Biochemist: The target is catechol 2,3-dioxygenase from an unclassified Variovorax, and the binder is a 67-residue minibinder.

Target sequence: MSTLKLNRPLRLSHGTLSCRDLAASRRFYEEFLGLDCVEHVAGRAMMIRLGGYWTVVCLPSPREQKLDVHNHWGLDLESRAAVDIARALALQHQEDYGIRRVLPARELHGDYGFYLEDRDGNWWEFQCLGGRDYDDIFRAGDQVRAPEGPRP

Starting binder: MSVAERDAASLLALLRRYPNSIELLEVFVKYFGESELTREYVALRRARVTDPGDPLAAVVRRYYASR

Computed backbone of the complex, before any changes:
């Protein structure tokens, strides 16, 4: 049985984030995160992406923002070791890039990862998927509710 | 090259660039063993092996050779 869908977009194509300093943020996105950056509107907008059509548009703003970890962008890494290496590099270069916080690496629903808060309060997740990837999850569909485990 | 081999190569390259990084060394110990790593690394450093290549690379090679 098909779910009602009132609109038929072609794809989920982009998101946005704010930064205070395009040049400083570009160094972080390219050097630390390993993303590709294009300043497609000089001084006013920069696209960032890796590995596909989907992009994040970085928009300069002088305003301080307050986001929490649930508002984040995810980065997949190949292995648990790659996650641990990324976290070690975040701690080592925290001052160089203005990284505000580096959270402990954790197991979560079979995945392994950590969060960091960048110089503008944007959150990034470095993760290694432990079992089913997103294609597997969508293939499986909605799950039967399991007993709730201990709350954090 | 396997994922494990790529991880080892990447970590070794980073430790060559940042040899005093406690953070990176802790990751190395996590994946290649603390007691084995410590003894062999210290022994190589004390012996001043003149042509060991990369001391930590020798530890990694031995680890995989023993599997």
């Amino acid at each position: 049985m098909s779910t009602l869908k009132l609109n038929r977009p072609l794809r989920l194509s982009h998101g946005t984030l704010s930064c205070r300093d395009l040049a400083a943020s570009r160094r972080f996105y390219e050097e630390f995160l390993g993303l590709d950056c294009v300043e497609h509107v000089a001084g006013r907008a920069m696209m960032i992406r890796l590995g596909g059509y989907w992009t994040v548009v970085c928009l300069p703003s002088p305003r301080e923002q307050k986001l929490d970890v649930h508002n984040h962008w995810g980065l997949d890494l190949e292995s648990r070791a790659a996650v641990d290496i990324a976290r070690a590099l975040a701690l080592q270069h925290q001052e160089d890039y203005g990284i505000r916080r580096v959270l402990p690496a954790r197991e979560l629903h079979g995945d392994y990862g950590f969060y960091l808060e960048d110089r503008d309060g944007n959150w990034w997740e470095f993760q290694c998927l432990g079992g089913r990837d997103y294609d597997d999850i969508f293939r499986a569909g909605d799950q039967v509710r399991a007993p709730e485990g201990p709350r954090p | 090259m396997s994922v494990a081999e790529r991880d080892a190569a990447s970590l070794l390259a980073l430790l060559r660039r940042y040899p005093n990084s406690i953070e990176l060394l802790e990751v190395f110990v996590k994946y290649f063993g603390e007691s084995e790593l410590t003894r062999e690394y210290v022994a190589l450093r004390r012996a001043r092996v003149t042509d060991p290549g990369d001391p930590l690379a020798a530890v990694v090679r031995r680890y995989y050779a023993s599997r």

Where do they meet?

Structural biologist: Mostly along a target helix running from Arg80 to His93, with Glu78 and Ser79 in the preceding loop and Tyr112 on a strand. Target Ala81, Ile85, Ala88 and Leu89 form a nonpolar strip among polar residues, which the binder covers with its first two helices and their connecting loop. All the structures, and every verdict on whether binding rises, falls or holds, are computed rather than measured.

Biochemist: Each round makes one swap in the parent, the best binder so far. What does Asp7→Tyr do in helix 1?

Structural biologist: It is predicted to be severely damaging. Asp7 hydrogen-bonds to target Ser79 and rests against Ala81, whereas the variant cannot be placed reliably. A bulky ring may not fit where the short carboxylate does.

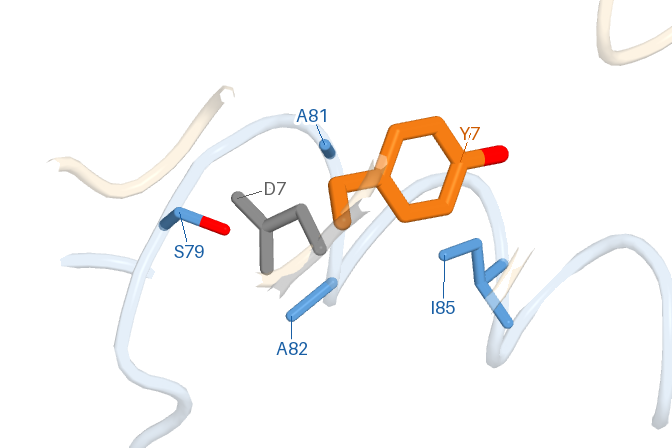
Asp7→Tyr overlaid on the parent's pose, with the old side chain gray, the new one orange, and target Ser79, Ala81, Ala82 and Ile85 blue. The close-ups each come from a single predicted structure, whose polar contacts are dashed; a bond that most other predictions lack is treated as absent in the text.

Biochemist: And Arg45→Val, in helix 3?

Structural biologist: That outperforms the parent in silico and is carried forward. Neither residue makes lasting contact with the target, and binder Ser21 loses its hydrogen bond to target Gln92, so the contacts don't explain the gain.

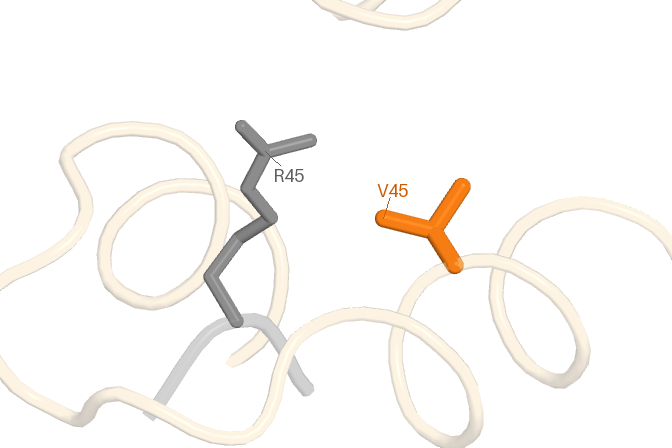
Arg45→Val with the binders superimposed and no target residue near enough to draw.

Biochemist: What about Ser10→Arg, in helix 1?

Structural biologist: It is predicted to be advantageous, and joins Val45 in the parent. Serine has no consistent partner, while arginine grazes target Ile85 and Leu89. Its reach may help, as might its positive charge near a site with acidic residues, though no salt bridge appears.

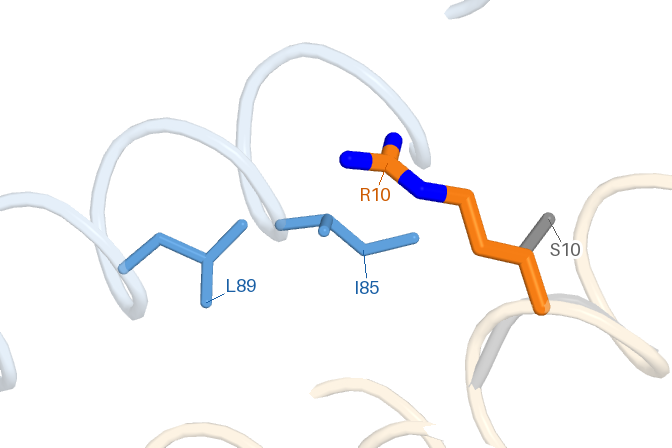
Ser10→Arg beside target Ile85 and Leu89.

Biochemist: How does Tyr31→Leu fare in helix 2?

Structural biologist: It underperforms badly in silico. Tyrosine lies against target Arg80, Ala81 and Asp84, hydrogen-bonding to the Arg80 backbone and to Asp84. Leucine still touches Ala81 and Asp84 but makes neither bond, a likely cause. Contacts shift elsewhere too: binder Ser21 regains its bond to target Gln92, while binder Tyr18 loses one to target His93.

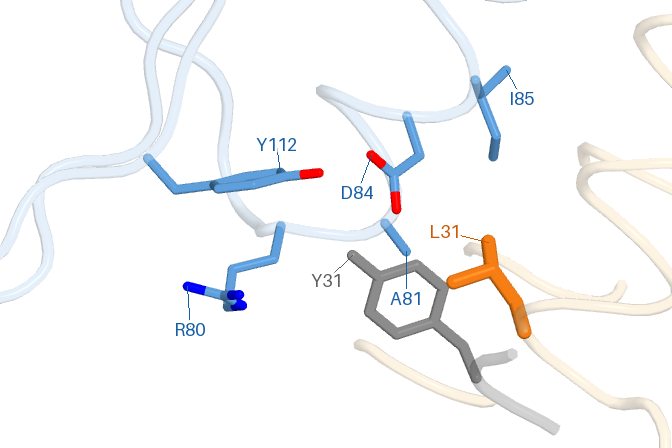
Tyr31→Leu with target Arg80, Ala81, Asp84, Ile85 and Tyr112.

Biochemist: Back in helix 1, what comes of Arg10→Trp?

Structural biologist: The swap is predicted to be damaging. Tryptophan settles against target Ile85, where arginine only brushes Ile85 and Leu89. Firmer packing apparently doesn't replace arginine's charge or flexibility.

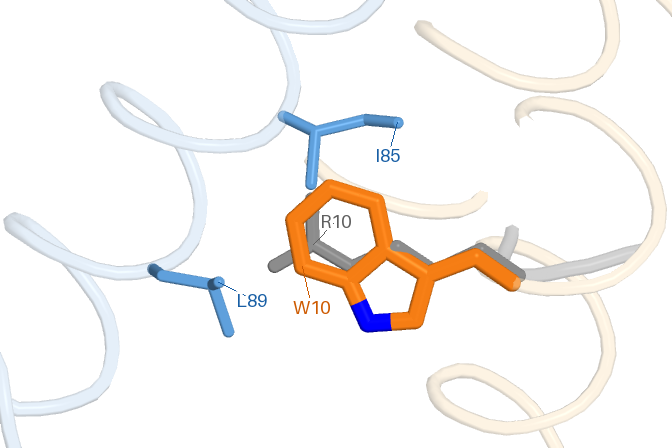
Arg10→Trp next to target Ile85 and Leu89.

Biochemist: And Tyr18→Gly, in the connecting loop?

Structural biologist: It underperforms by a wide margin in silico. Tyrosine covers target Gln92 and His93 and hydrogen-bonds to the histidine, while glycine holds no stable contact. Removing the ring probably frees this end of the interface, and glycine may also loosen the loop.

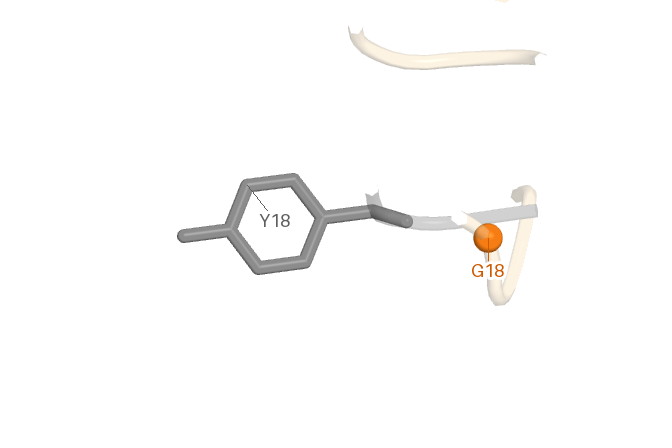
Tyr18→Gly with the binders superimposed and no target residue within drawing range.

Biochemist: What happens with Arg10→His?

Structural biologist: Histidine underperforms arginine in silico. It skims target Ile85 without reaching Leu89, and binder Glu23 comes away from target Leu91. A shorter, mostly neutral ring seems a poor substitute for a long cation.

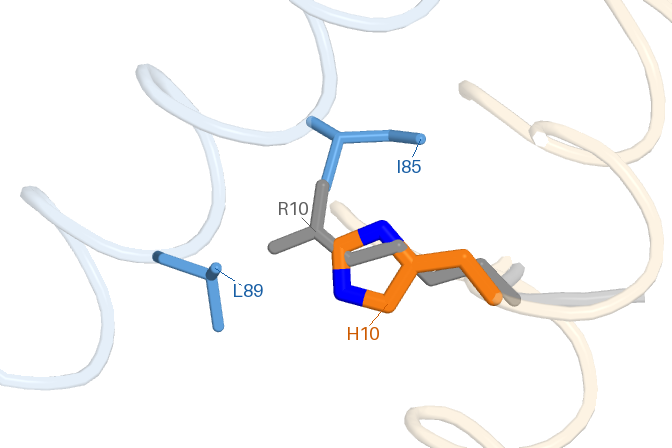
Arg10→His alongside target Ile85 and Leu89.

Biochemist: How about Leu24→Ala, in helix 2?

Structural biologist: That is predicted to be highly damaging. Leucine sits against target Ala88, which alanine scarcely reaches. Two facing methyl groups probably leave a gap in the nonpolar center of the interface.

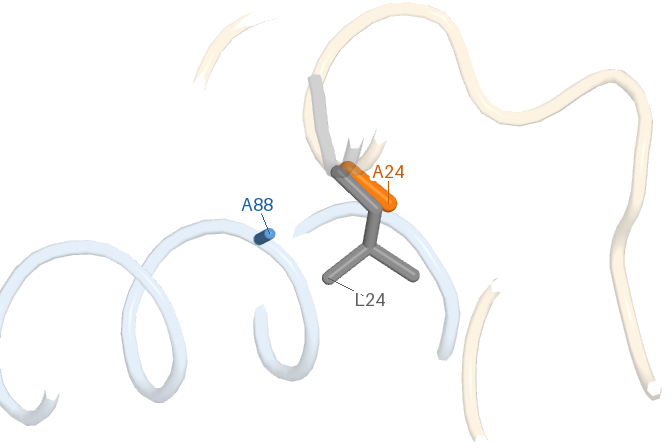
Leu24→Ala opposite target Ala88.

Biochemist: What does Tyr18→His give?

Structural biologist: It underperforms in silico, though less than glycine does. Histidine keeps the contact with target Gln92 but loses both the packing and the hydrogen bond at His93. The smaller ring appears to do only part of tyrosine's job.

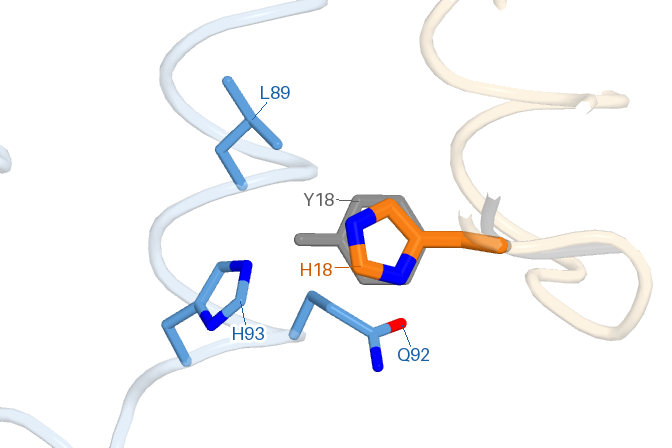
Tyr18→His with target Leu89, Gln92 and His93.

Biochemist: And Leu24→Glu?

Structural biologist: It is predicted to be severely damaging. Leucine's contact with target Ala88 gives way to a complex too uncertain to interpret. Burying a carboxylate against a nonpolar surface would plausibly be costly.

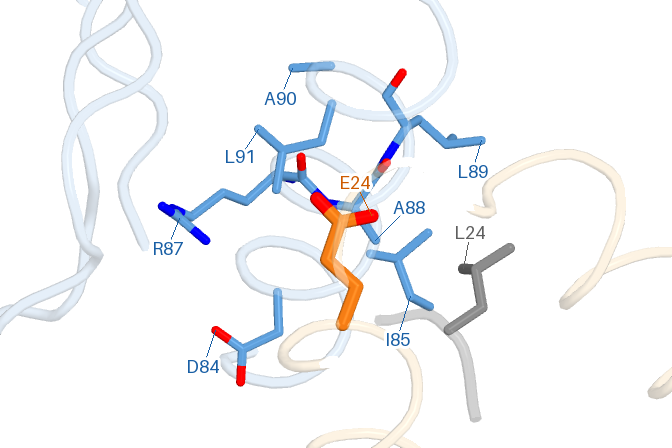
Leu24→Glu overlaid on the parent's pose, amid target residues including Asp84, Ile85, Ala88 and Leu89.

Biochemist: How does the round with Tyr31→Trp go?

Structural biologist: The variant underperforms in silico, but by less than the leucine version. Tryptophan retains the packing against target Arg80, Ala81 and Asp84, plus a hydrogen bond to Asp84. The bond to the Arg80 backbone disappears, suggesting that tyrosine's hydroxyl is especially well placed.

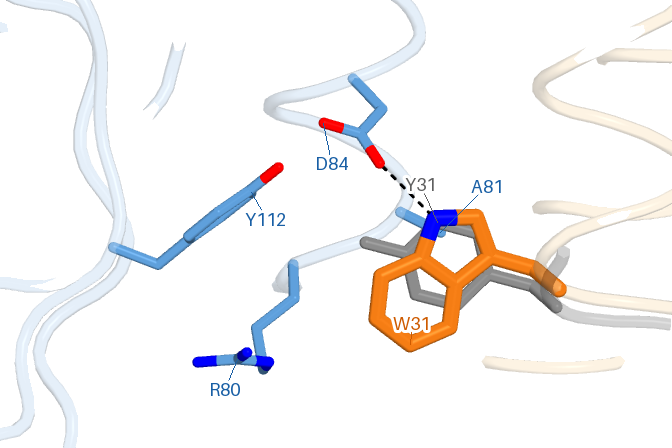
Tyr31→Trp with target Arg80, Ala81, Asp84 and Tyr112.

Biochemist: What about Leu24→Tyr?

Structural biologist: It underperforms heavily in silico. Tyrosine keeps target Ala88, adds Leu89 and Gln92, and hydrogen-bonds to Gln92. However, binder Tyr18 loses its hold on target His93, and binder Glu23 leaves target Leu91. The larger ring seems to gain contacts by displacing its neighbors.

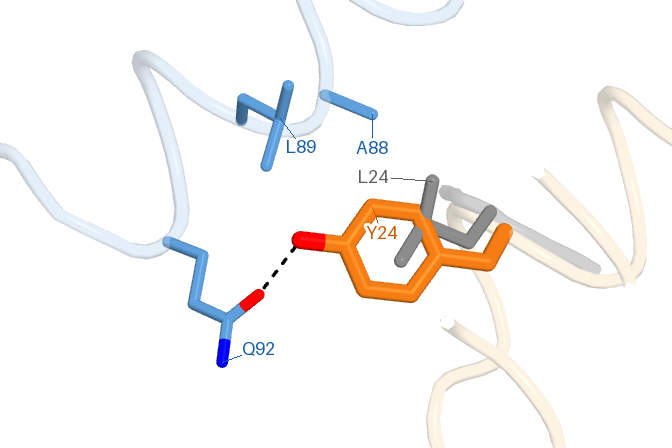
Leu24→Tyr facing target Ala88, Leu89 and Gln92.

Biochemist: Further along helix 2, what does Lys30→Tyr do?

Structural biologist: It is predicted to be damaging. Lysine forms a salt bridge with target Asp84 and a hydrogen bond with target Tyr112, while tyrosine finds no steady partner. The flexible, positive side chain presumably suits this acidic spot better.

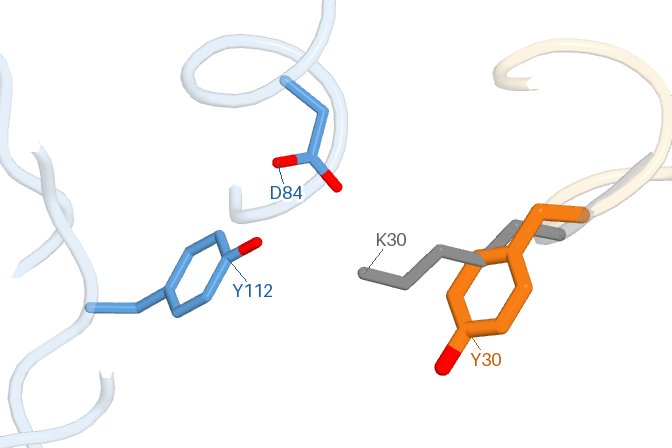
Lys30→Tyr near target Asp84 and Tyr112.

Biochemist: And Val3→Ile, at the start of helix 1?

Structural biologist: That is predicted to be tolerated, with no clear gain, so the parent keeps valine. Both branched side chains lean on target Glu78, and the extra carbon seems to add little.

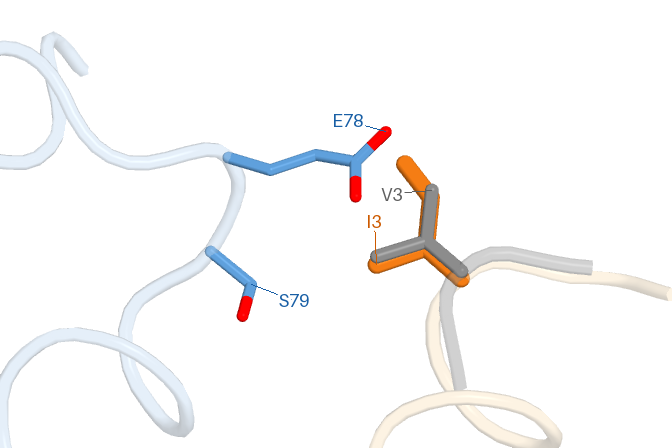
Val3→Ile beside target Glu78 and Ser79.

Biochemist: What about Val3→Ser?

Structural biologist: Serine underperforms valine in silico. It makes only glancing contact with target Glu78 and Ser79. Being small and polar, it probably can't cover the glutamate's methylene groups as valine or isoleucine can.

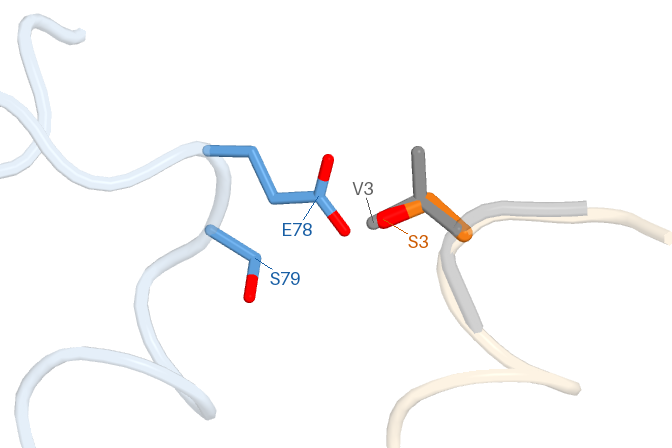
Val3→Ser beside target Glu78 and Ser79.

Biochemist: In the loop, how does Ser21→Glu fare?

Structural biologist: It is predicted to be strongly damaging. Glutamate presses against target Gln92, which serine only brushes, but binder Tyr18 loses its hydrogen bond to target His93. The added bulk or charge may disturb the loop's fit.

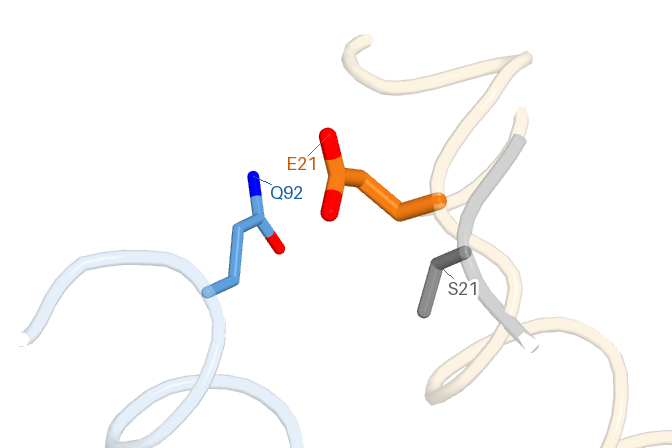
Ser21→Glu next to target Gln92.

Biochemist: What comes of Leu14→Lys, in helix 1?

Structural biologist: It greatly underperforms in silico. Both side chains lie against target Leu89, so the contacts alone don't explain it. Lysine's carbon chain can pack there, but probably brings a charge into nonpolar surroundings.

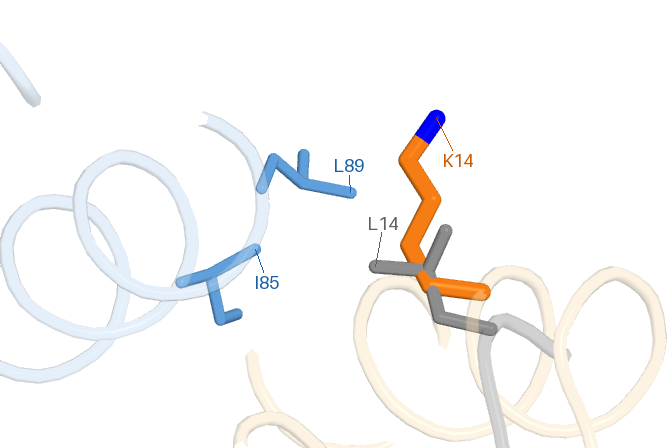
Leu14→Lys with target Ile85 and Leu89.

Biochemist: And Leu14→His?

Structural biologist: This too is predicted to be very damaging, although contact with target Leu89 again persists. Together with the lysine result, that suggests the position needs leucine's nonpolar character or its shape.

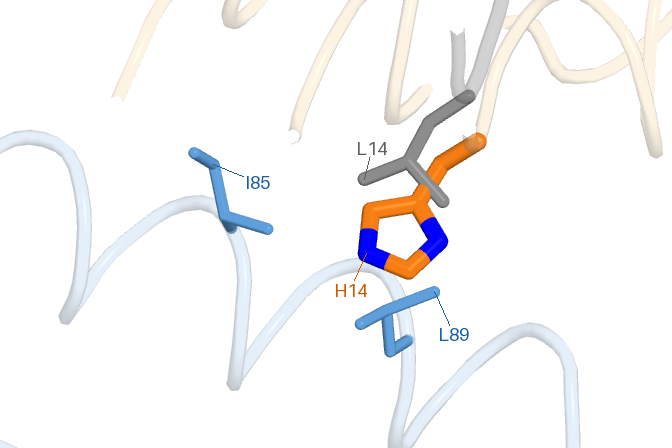
Leu14→His with target Ile85 and Leu89.

Biochemist: Which design comes out best overall?

Structural biologist: The one carrying Arg45→Val and Ser10→Arg. It far outperforms the starting binder in silico, and its interface is predicted with confidence.

Final binder: MSVAERDAARLLALLRRYPNSIELLEVFVKYFGESELTREYVALVRARVTDPGDPLAAVVRRYYASR

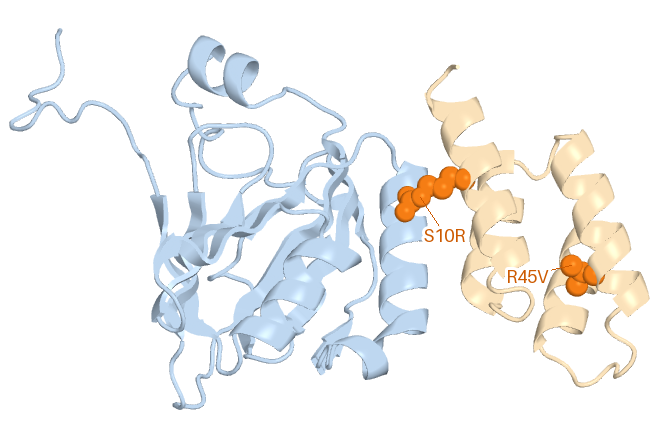
The whole final complex, with the target pale blue, the binder pale orange, and binder Arg10 and Val45 as orange spheres.

Biochemist: So what does this target want from a binder?

Structural biologist: The predictions favor a nonpolar center held between two tyrosines. Binder Leu14 and Leu24 cover target Leu89 and Ala88. At one end, binder Tyr31 hydrogen-bonds to the target's Arg80 backbone and Asp84; at the other, binder Tyr18 engages target Gln92 and His93.

Around these, they favor Asp7 facing target Ser79, Lys30 facing target Asp84 and Tyr112, and valine or isoleucine at binder position 3. Arginine does best of the residues tried at binder position 10, and valine beats arginine at 45 for reasons the interface doesn't reveal. Binder Arg6, Leu11, Glu23 and Val27 also touch the target, but no swap tests them.

The predictions disfavor charged or polar replacements for the central leucines, shrinking or enlarging Leu24, and giving up the tyrosines' hydrogen bonds. They also weigh against added bulk that wins a local contact while disrupting binder Tyr18's bond to target His93.